The site posed a problem of mixed chemistry. The target, a bacterial HTH cro/C1-type domain-containing protein, presented aromatic and aliphatic side chains interspersed with arginines, lysines and glutamates. A binder had to cover the oily groups while leaving the charged ones with either a partner or access to water.

Target sequence: MANKVKLIPFSQIEKRWMKNPEFRRIIKEREPYFNVVRQLVKERIKQKRTQEYMAKKTGLRQEAISAMESLRREPQLSTLYKYATALGVKVLKLS

Starting minibinder, 86 residues: MSERLKELKREIAEALEELADETKELELDENLRILNKFYDFLEVQGRAIREGGPSFTPEDLEEGLEYLREAVEEARKEKEEEEEEE

The predicted pose of the binder on its target:
């Protein structure tokens, strides 16, 4: 609790954005990547590993780790593999 | 016209990266969702610039930027308060 960052409620802005059909289309396009990346980021946080640790372990730049985690860029399969391997993750659910 | 929208998009991208950095080590279901939605928002603007077609309005971009700047300030304030308490 002490380290939790409070973010202002986003839902009102999101509701307006969802009226844009192009926005809805892009969400659908990227949803599978978001689901996979979310599982990996949750595991990194669970293990108390920093993004800096992940960059060192994978050989990727920290900017690339950050971009993947936020889905600024959709990761290549090799990037996902390196990231998962660095955490010892053997199986991810694709649903 | 497009110069102003490109500048707003750049400012949003910068604020978004700052928010991602400020929250990167936190337990993140809602934070990660918000970051992802902002990058989806920026992708709409990026496609409109590259390919033409519909985009968000300048008002939408200004609102998004204001939200992000407030969120960054809130994240920093919360860290500052925790440091003083410790």

All structures and the effects of all mutations were computed, not measured. Each mutant was built on, and compared with, the best design so far, called the template.

## Mutant 1: D40N/E70K

Asp40, in the binder's second helix, lay against target Phe23, Ile26 and Ile27 and formed a salt bridge with Arg30. Binder Glu70, in the third helix, had no steady partner.

The thing to know about D40N/E70K is that it strengthened the predicted interaction, and both mutations entered the template. Asn40 kept the packing and hydrogen-bonded to target Arg30, while Lys70 reached target Ile8. A neutral amide may have been easier to bury than a carboxylate, though either mutation could have been responsible.

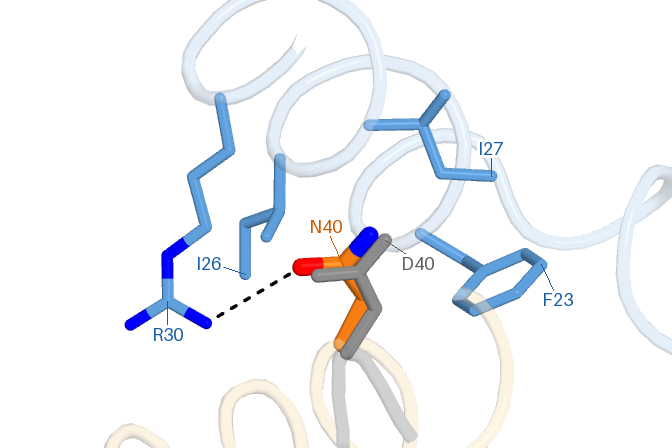
D40N with target Phe23, Ile26, Ile27 and Arg30, showing the old side chain in gray, the new in orange and target residues in blue. In every panel, a dashed line is a polar contact in that particular model; the description keeps to bonds found in a majority of the models.

## Mutant 2: F56V/A71F

Phe56, in a binder loop, rested on target Trp17, Asn20 and Phe23, while third-helix Ala71 grazed target Leu7 and Ile8.

Once the binder acquired F56V/A71F, the complex was predicted to be far less stable. Phe71 found target Val5, but Val56 held no steady contact. Valine was probably too short to reach the aromatic patch.

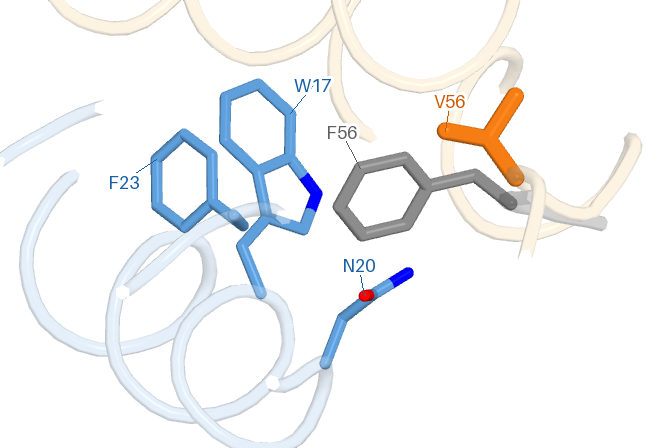
F56V with target Trp17, Asn20 and Phe23.

## Mutant 3: E25Y/L26Q/N31K

Binder loop residue Glu25 paired with target Arg44, touched Thr50 and hydrogen-bonded to the Gln51 backbone. Binder Leu26 and Asn31 only brushed target Ile45 and Leu7, respectively.

With E25Y/L26Q/N31K, the modelled complex seemed more tightly bound, and all three joined the template. None of the new side chains had a steady partner. Binder Lys24 let go of target Arg44 and Gln51, while binder Leu28 gained target Lys42. These contacts did not readily explain the gain.

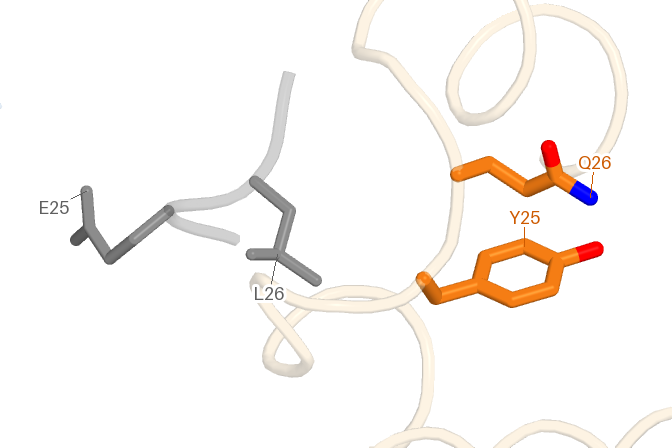
E25Y and L26Q, with the old binder laid onto the new pose and no target residue near enough to draw.

## Mutant 4: L32F/F41I/D60E

In the binder's second helix, Leu32 touched target Arg38 and Val41, and Phe41 touched target Trp17. Third-helix Asp60 skimmed that same tryptophan.

All told, this mutant was predicted to bind far more weakly. Phe32 added target Val37 and Leu71, and Ile41 added target Phe23, but binder Asn36 lost Leu71. The larger ring may have displaced its neighbours, so extra contacts need not have meant a better fit.

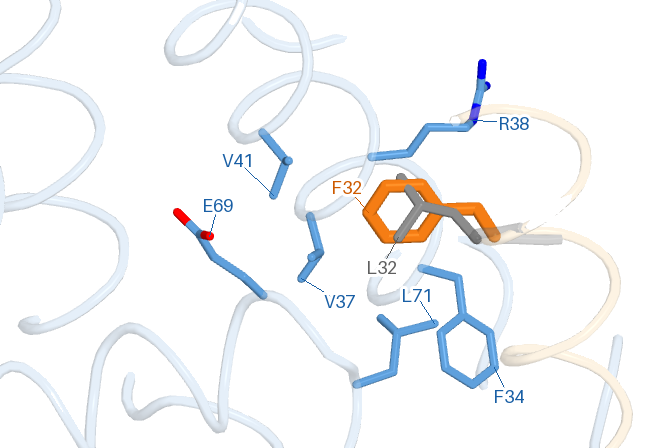
L32F with target Phe34, Val37, Arg38, Val41, Glu69 and Leu71.

## Mutant 5: K37Y/P58L/E82A

Binder Lys37, in the second helix, stretched across target Phe10, Phe23 and Ile27 and formed a salt bridge with Glu14. Binder Pro58 and Glu82 had no lasting contacts.

The main point about K37Y/P58L/E82A is that it greatly weakened the predicted interaction. Tyr37 kept the packing and added target Met18, but offered Glu14 a hydrogen bond in place of a charge. Lysine's oily stem and positive tip probably suited this spot better.

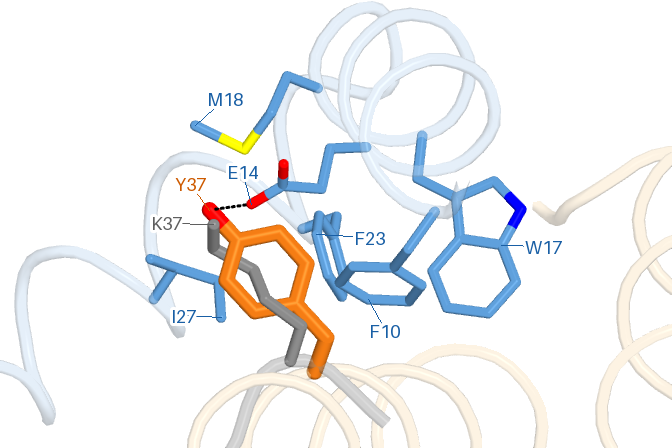
K37Y with target Phe10, Glu14, Trp17, Met18, Phe23 and Ile27.

## Mutant 6: Y25D/D29E

Binder Tyr25 had no regular partner, while Asp29, early in the second helix, bridged target Arg38 and Lys42.

Given Y25D/D29E, the complex was expected to be less stable. Asp25 paired with target Arg44 but approached the like-charged Glu52. Glu29 kept both salt bridges yet stopped packing against target Lys42. Either repulsion or a looser fit could have outweighed the new pairing.

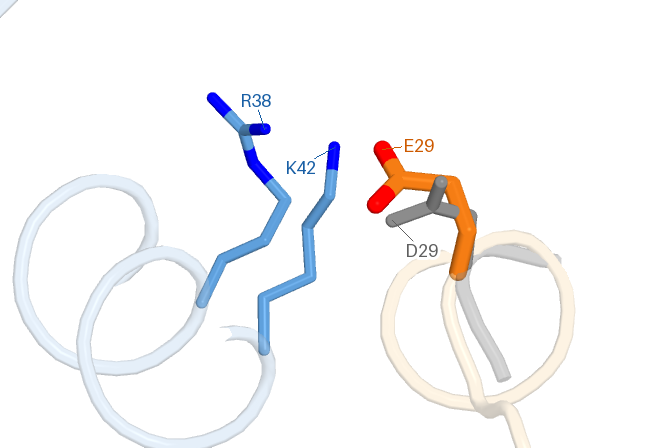
D29E with target Arg38 and Lys42.

## Mutant 7: Y25D/D29E/Y39R

The same pair came with a mutation of second-helix Tyr39, which leaned on Leu71 and Arg72 in a target loop.

With Y25D/D29E/Y39R, the modelled complex seemed more loosely bound. Arg39 kept those contacts and hydrogen-bonded to target Ser70. Asp25 again paired with target Arg44, but Glu29 bridged only to target Arg38. The two mutations shared with the previous mutant were the likelier cause.

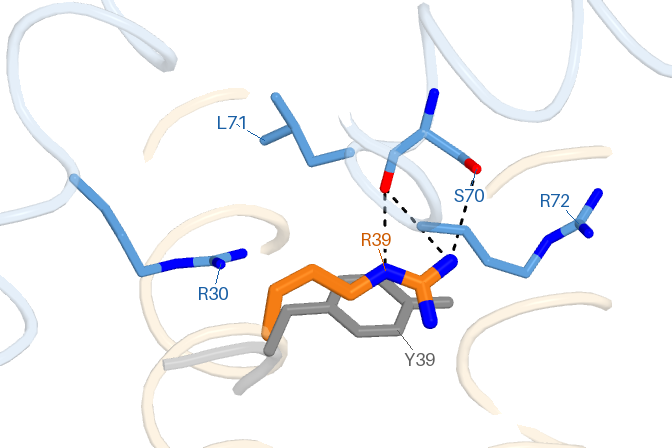
Y39R with target Arg30, Ser70, Leu71 and Arg72.

## Mutant 8: Y25D/K37Y/Y39R

This mutant replaced the binder's unengaged Tyr25, the Lys37 that paired with target Glu14, and the Tyr39 beside target Leu71 and Arg72.

Overall, it bound more weakly in the prediction. Asp25 touched target Ile45, Tyr37 hydrogen-bonded to target Glu14, and Arg39 bonded to the target backbone at Ser70 and Leu71. These additions may not have repaid the lost salt bridge.

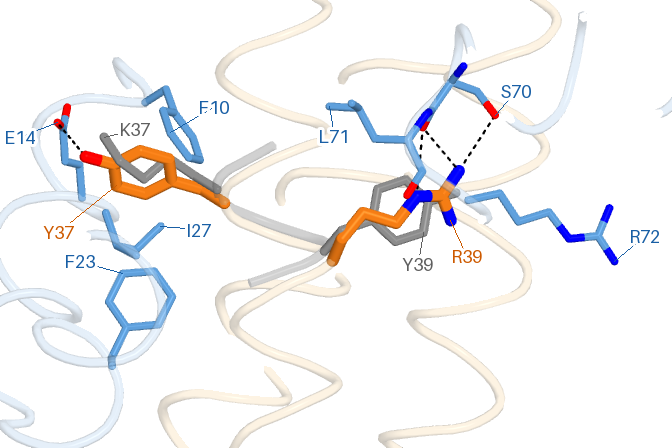
K37Y and Y39R with target Phe10, Glu14, Phe23, Ile27, Ser70, Leu71 and Arg72.

## Mutant 9: N40D/F41Y

Binder Asn40 sat among target Phe23, Ile26 and Ile27, hydrogen-bonded to Arg30. Binder Phe41 lay against target Trp17.

The thing to know about N40D/F41Y is that it sharply weakened the computed interaction. Asp40 regained its salt bridge with target Arg30, and Tyr41 stayed on the tryptophan. As in the first mutant, a charge amid hydrophobic residues looked costly, although the added hydroxyl could also have contributed.

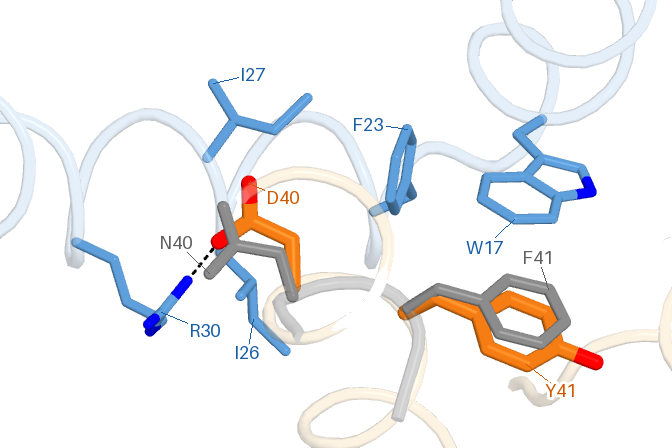
N40D and F41Y with target Trp17, Phe23, Ile26, Ile27 and Arg30.

## Mutant 10: E27I/K37Y

Glu27, in a binder loop, made no persistent contact, whereas binder Lys37 joined target Glu14 and the nearby hydrophobic residues.

Once the binder carried E27I/K37Y, the predicted complex was much less stable. Ile27 reached target Val41, while binder Leu28 lost Val41, Lys42 and Ile45. That displacement may have compounded the loss of the salt bridge at Tyr37.

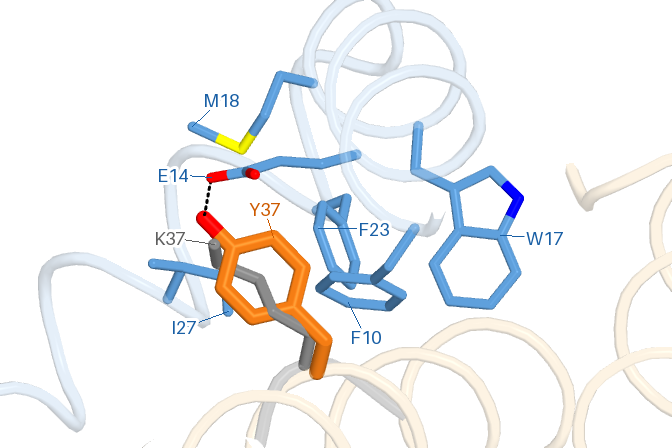
K37Y with target Phe10, Glu14, Trp17, Met18, Phe23 and Ile27.

## Mutant 11: Y25D/K37Y

Binder Lys37, the partner of target Glu14, was next replaced together with the free Tyr25.

With Y25D/K37Y, the computed complex appeared looser. Asp25 paired with target Arg44 and touched Ile45, and Tyr37 again hydrogen-bonded to target Glu14. A salt bridge in the loop apparently could not substitute for the one in the helix.

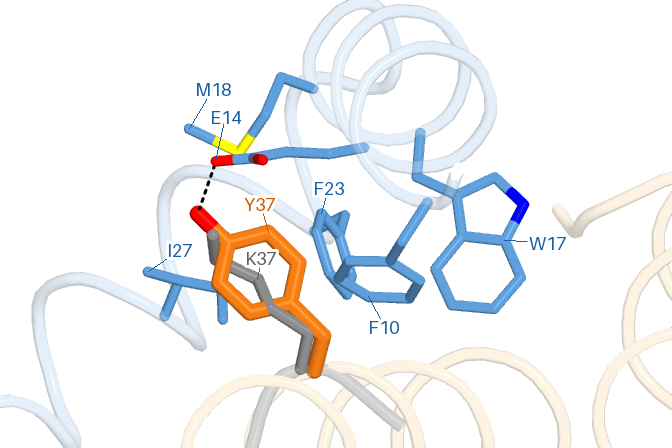
K37Y among target Phe10, Glu14, Trp17, Met18, Phe23 and Ile27.

## Mutant 12: Y39R/G64A

Binder Tyr39 rested on target Leu71 and Arg72, and third-helix Gly64 scarcely reached target Trp17.

All told, Y39R/G64A was predicted to bind about as well as the template, which was retained. Ala64 remained marginal. Arg39 kept the packing and hydrogen-bonded to target Ser70 and Leu71, but sat near the positive Arg72, so attraction and repulsion may have cancelled.

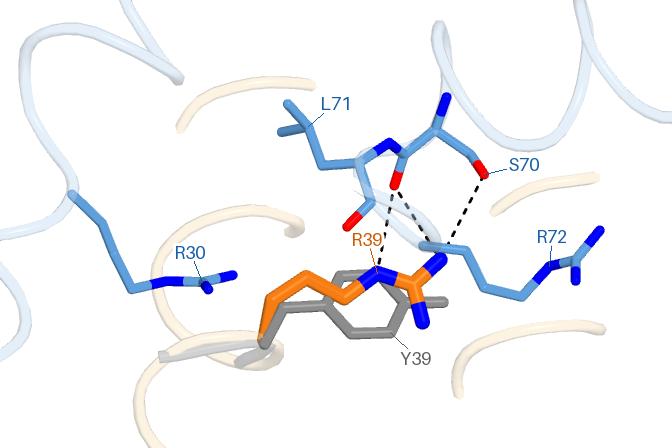
Y39R with target Arg30, Ser70, Leu71 and Arg72.

## Mutant 13: K37R/F38I

Binder Lys37 paired with target Glu14, and its neighbour Phe38 spanned target Phe10 and Trp17.

The main point about K37R/F38I is that it weakened the modelled interaction. Arg37 preserved the salt bridge and packing, but Ile38 lost target Trp17. The missing ring was a plausible cause, though arginine's bulk could not be excluded.

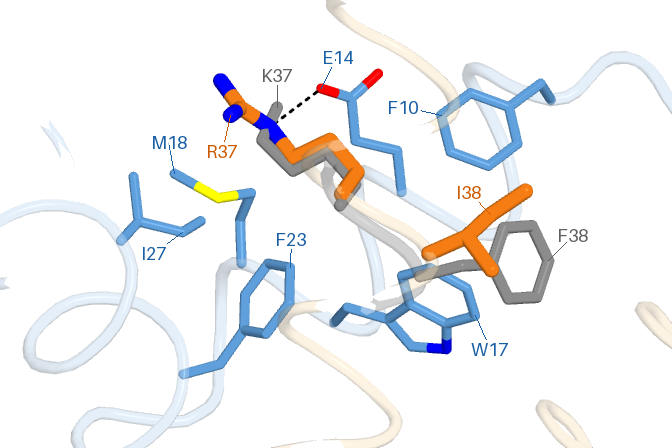
K37R and F38I with target Phe10, Glu14, Trp17, Met18, Phe23 and Ile27.

## Mutant 14: I34R/V44Q

On the binder's second helix, Ile34 touched target Phe10, and Val44 nestled against target Glu22, Phe23 and Ile26.

Given I34R/V44Q, the complex was expected to be far less stable. The binder could not be placed reliably, so its new contacts were unknown. Longer, polar side chains presumably fitted these largely oily surfaces poorly.

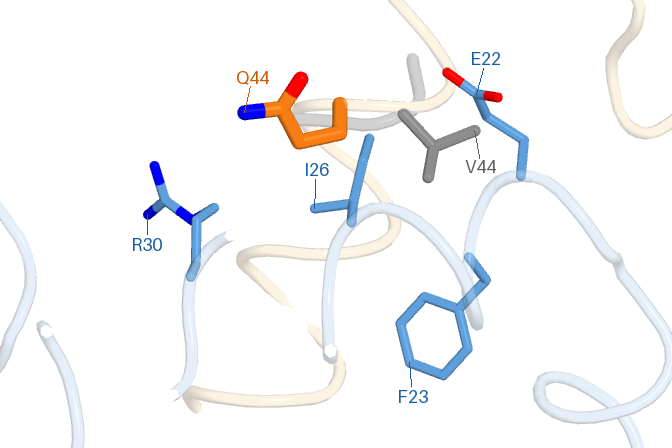
V44Q, with the mutant laid onto the template's pose beside target Glu22, Phe23, Ile26 and Arg30.

## Mutant 15: F38L/N40A/F56H

Binder Phe38 and Phe56 both touched target Trp17 and its aromatic neighbours, while binder Asn40 hydrogen-bonded to target Arg30.

With F38L/N40A/F56H, the predicted complex seemed less tightly bound. Leu38 retained target Phe10 and Trp17, Ala40 lost target Ile26 and Arg30, and His56 made only a hydrogen bond to target Asn20. Thinner hydrophobic coverage was a likely reason.

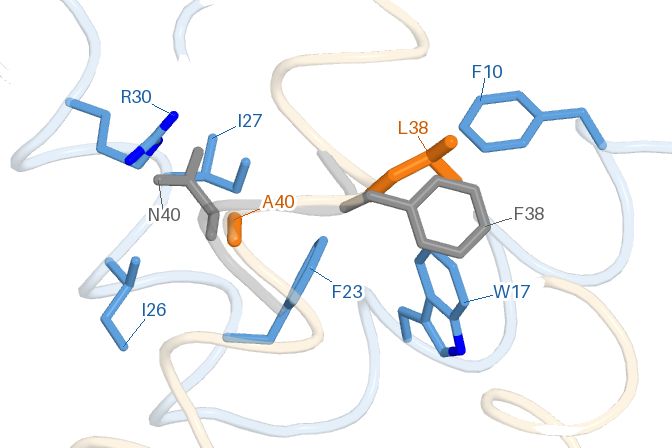
N40A and F38L with target Phe10, Trp17, Phe23, Ile26, Ile27 and Arg30.

## Mutant 16: F38R/N40A

Binder Phe38 covered target Phe10 and Trp17, and binder Asn40 met target Phe23, Ile26, Ile27 and Arg30.

In sum, F38R/N40A was predicted to bind much more weakly. Arg38 lost target Phe10, and Ala40 again kept only target Phe23 and Ile27. Since the previous mutant shared N40A and suffered less, a charge at binder position 38 was probably especially unwelcome.

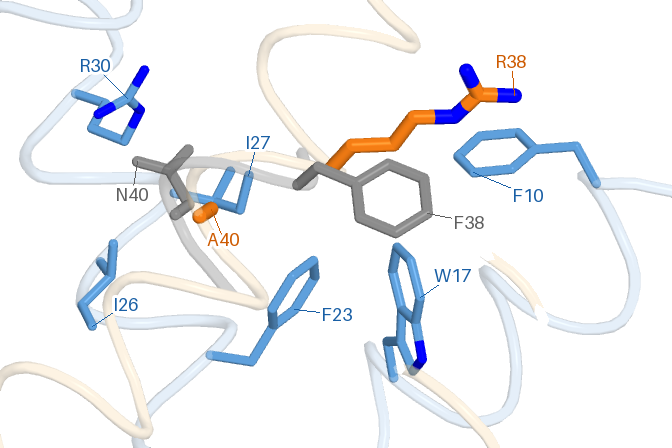
N40A and F38R with target Phe10, Trp17, Phe23, Ile26, Ile27 and Arg30.

## Mutant 17: D29E/K37Y/N40L

All three binder residues had polar partners on the target: Arg38 and Lys42 for Asp29, Glu14 for Lys37, and Arg30 for Asn40.

The thing to know about D29E/K37Y/N40L is that it weakened the predicted interaction. Glu29 touched target Lys42 and Ile45 without salt bridges, Tyr37 hydrogen-bonded to target Glu14, and Leu40 met only target Ile26 and Phe34. The new packing seemingly did not replace the polar links.

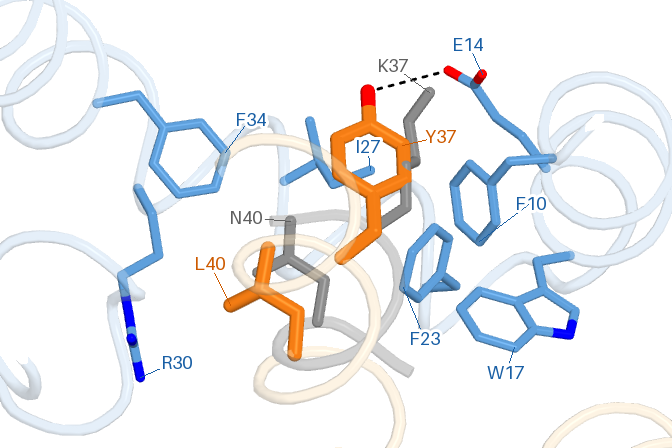
K37Y and N40L with target Phe10, Glu14, Trp17, Phe23, Ile27, Arg30 and Phe34.

## What the predictions favored

The best design was mutant 3, which carried E25Y/L26Q/N31K/D40N/E70K. Its interface was modelled with confidence, and its predicted binding was far better than that of the start.

Final sequence: MSERLKELKREIAEALEELADETKYQELDEKLRILNKFYNFLEVQGRAIREGGPSFTPEDLEEGLEYLRKAVEEARKEKEEEEEEE

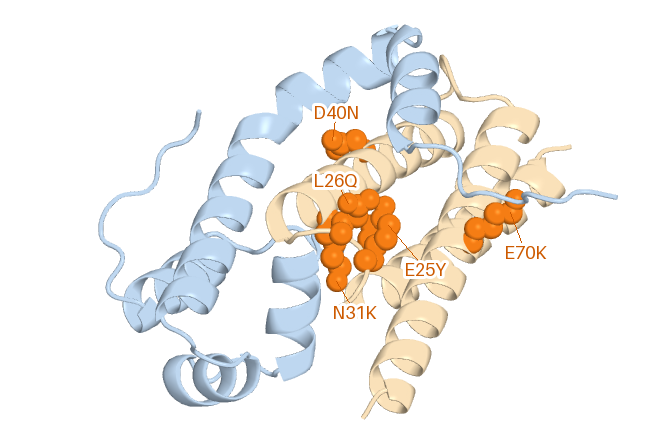
The final complex, with the target in pale blue, the binder in pale orange and the mutated side chains as orange spheres.

The binder's second helix carried most of the interface. Because mutations came in groups, the preferences at single positions remained inferences. The predictions favored hydrophobic cover for target Phe10, Trp17, Phe23 and Ile26, supplied by aliphatic Ile34 and Val44 and the rings of Phe38, Phe41 and Phe56 on the binder. Binder Leu28 and Leu32 covered target Val41.

Where charge met oily surface, the predictions favored a lysine at binder position 37 facing target Glu14, a neutral asparagine at 40 facing target Arg30, and a short aspartate at 29 facing target Arg38 and Lys42. Binder position 39 appeared to accept tyrosine or arginine.

They disfavored mutants with tyrosine at 37, aspartate at 25 or 40, extra bulk at 32, long polar or charged side chains at 34, 38 or 44, or replacements for the three interface phenylalanines. Added contacts, even salt bridges, were no guarantee of stronger predicted binding.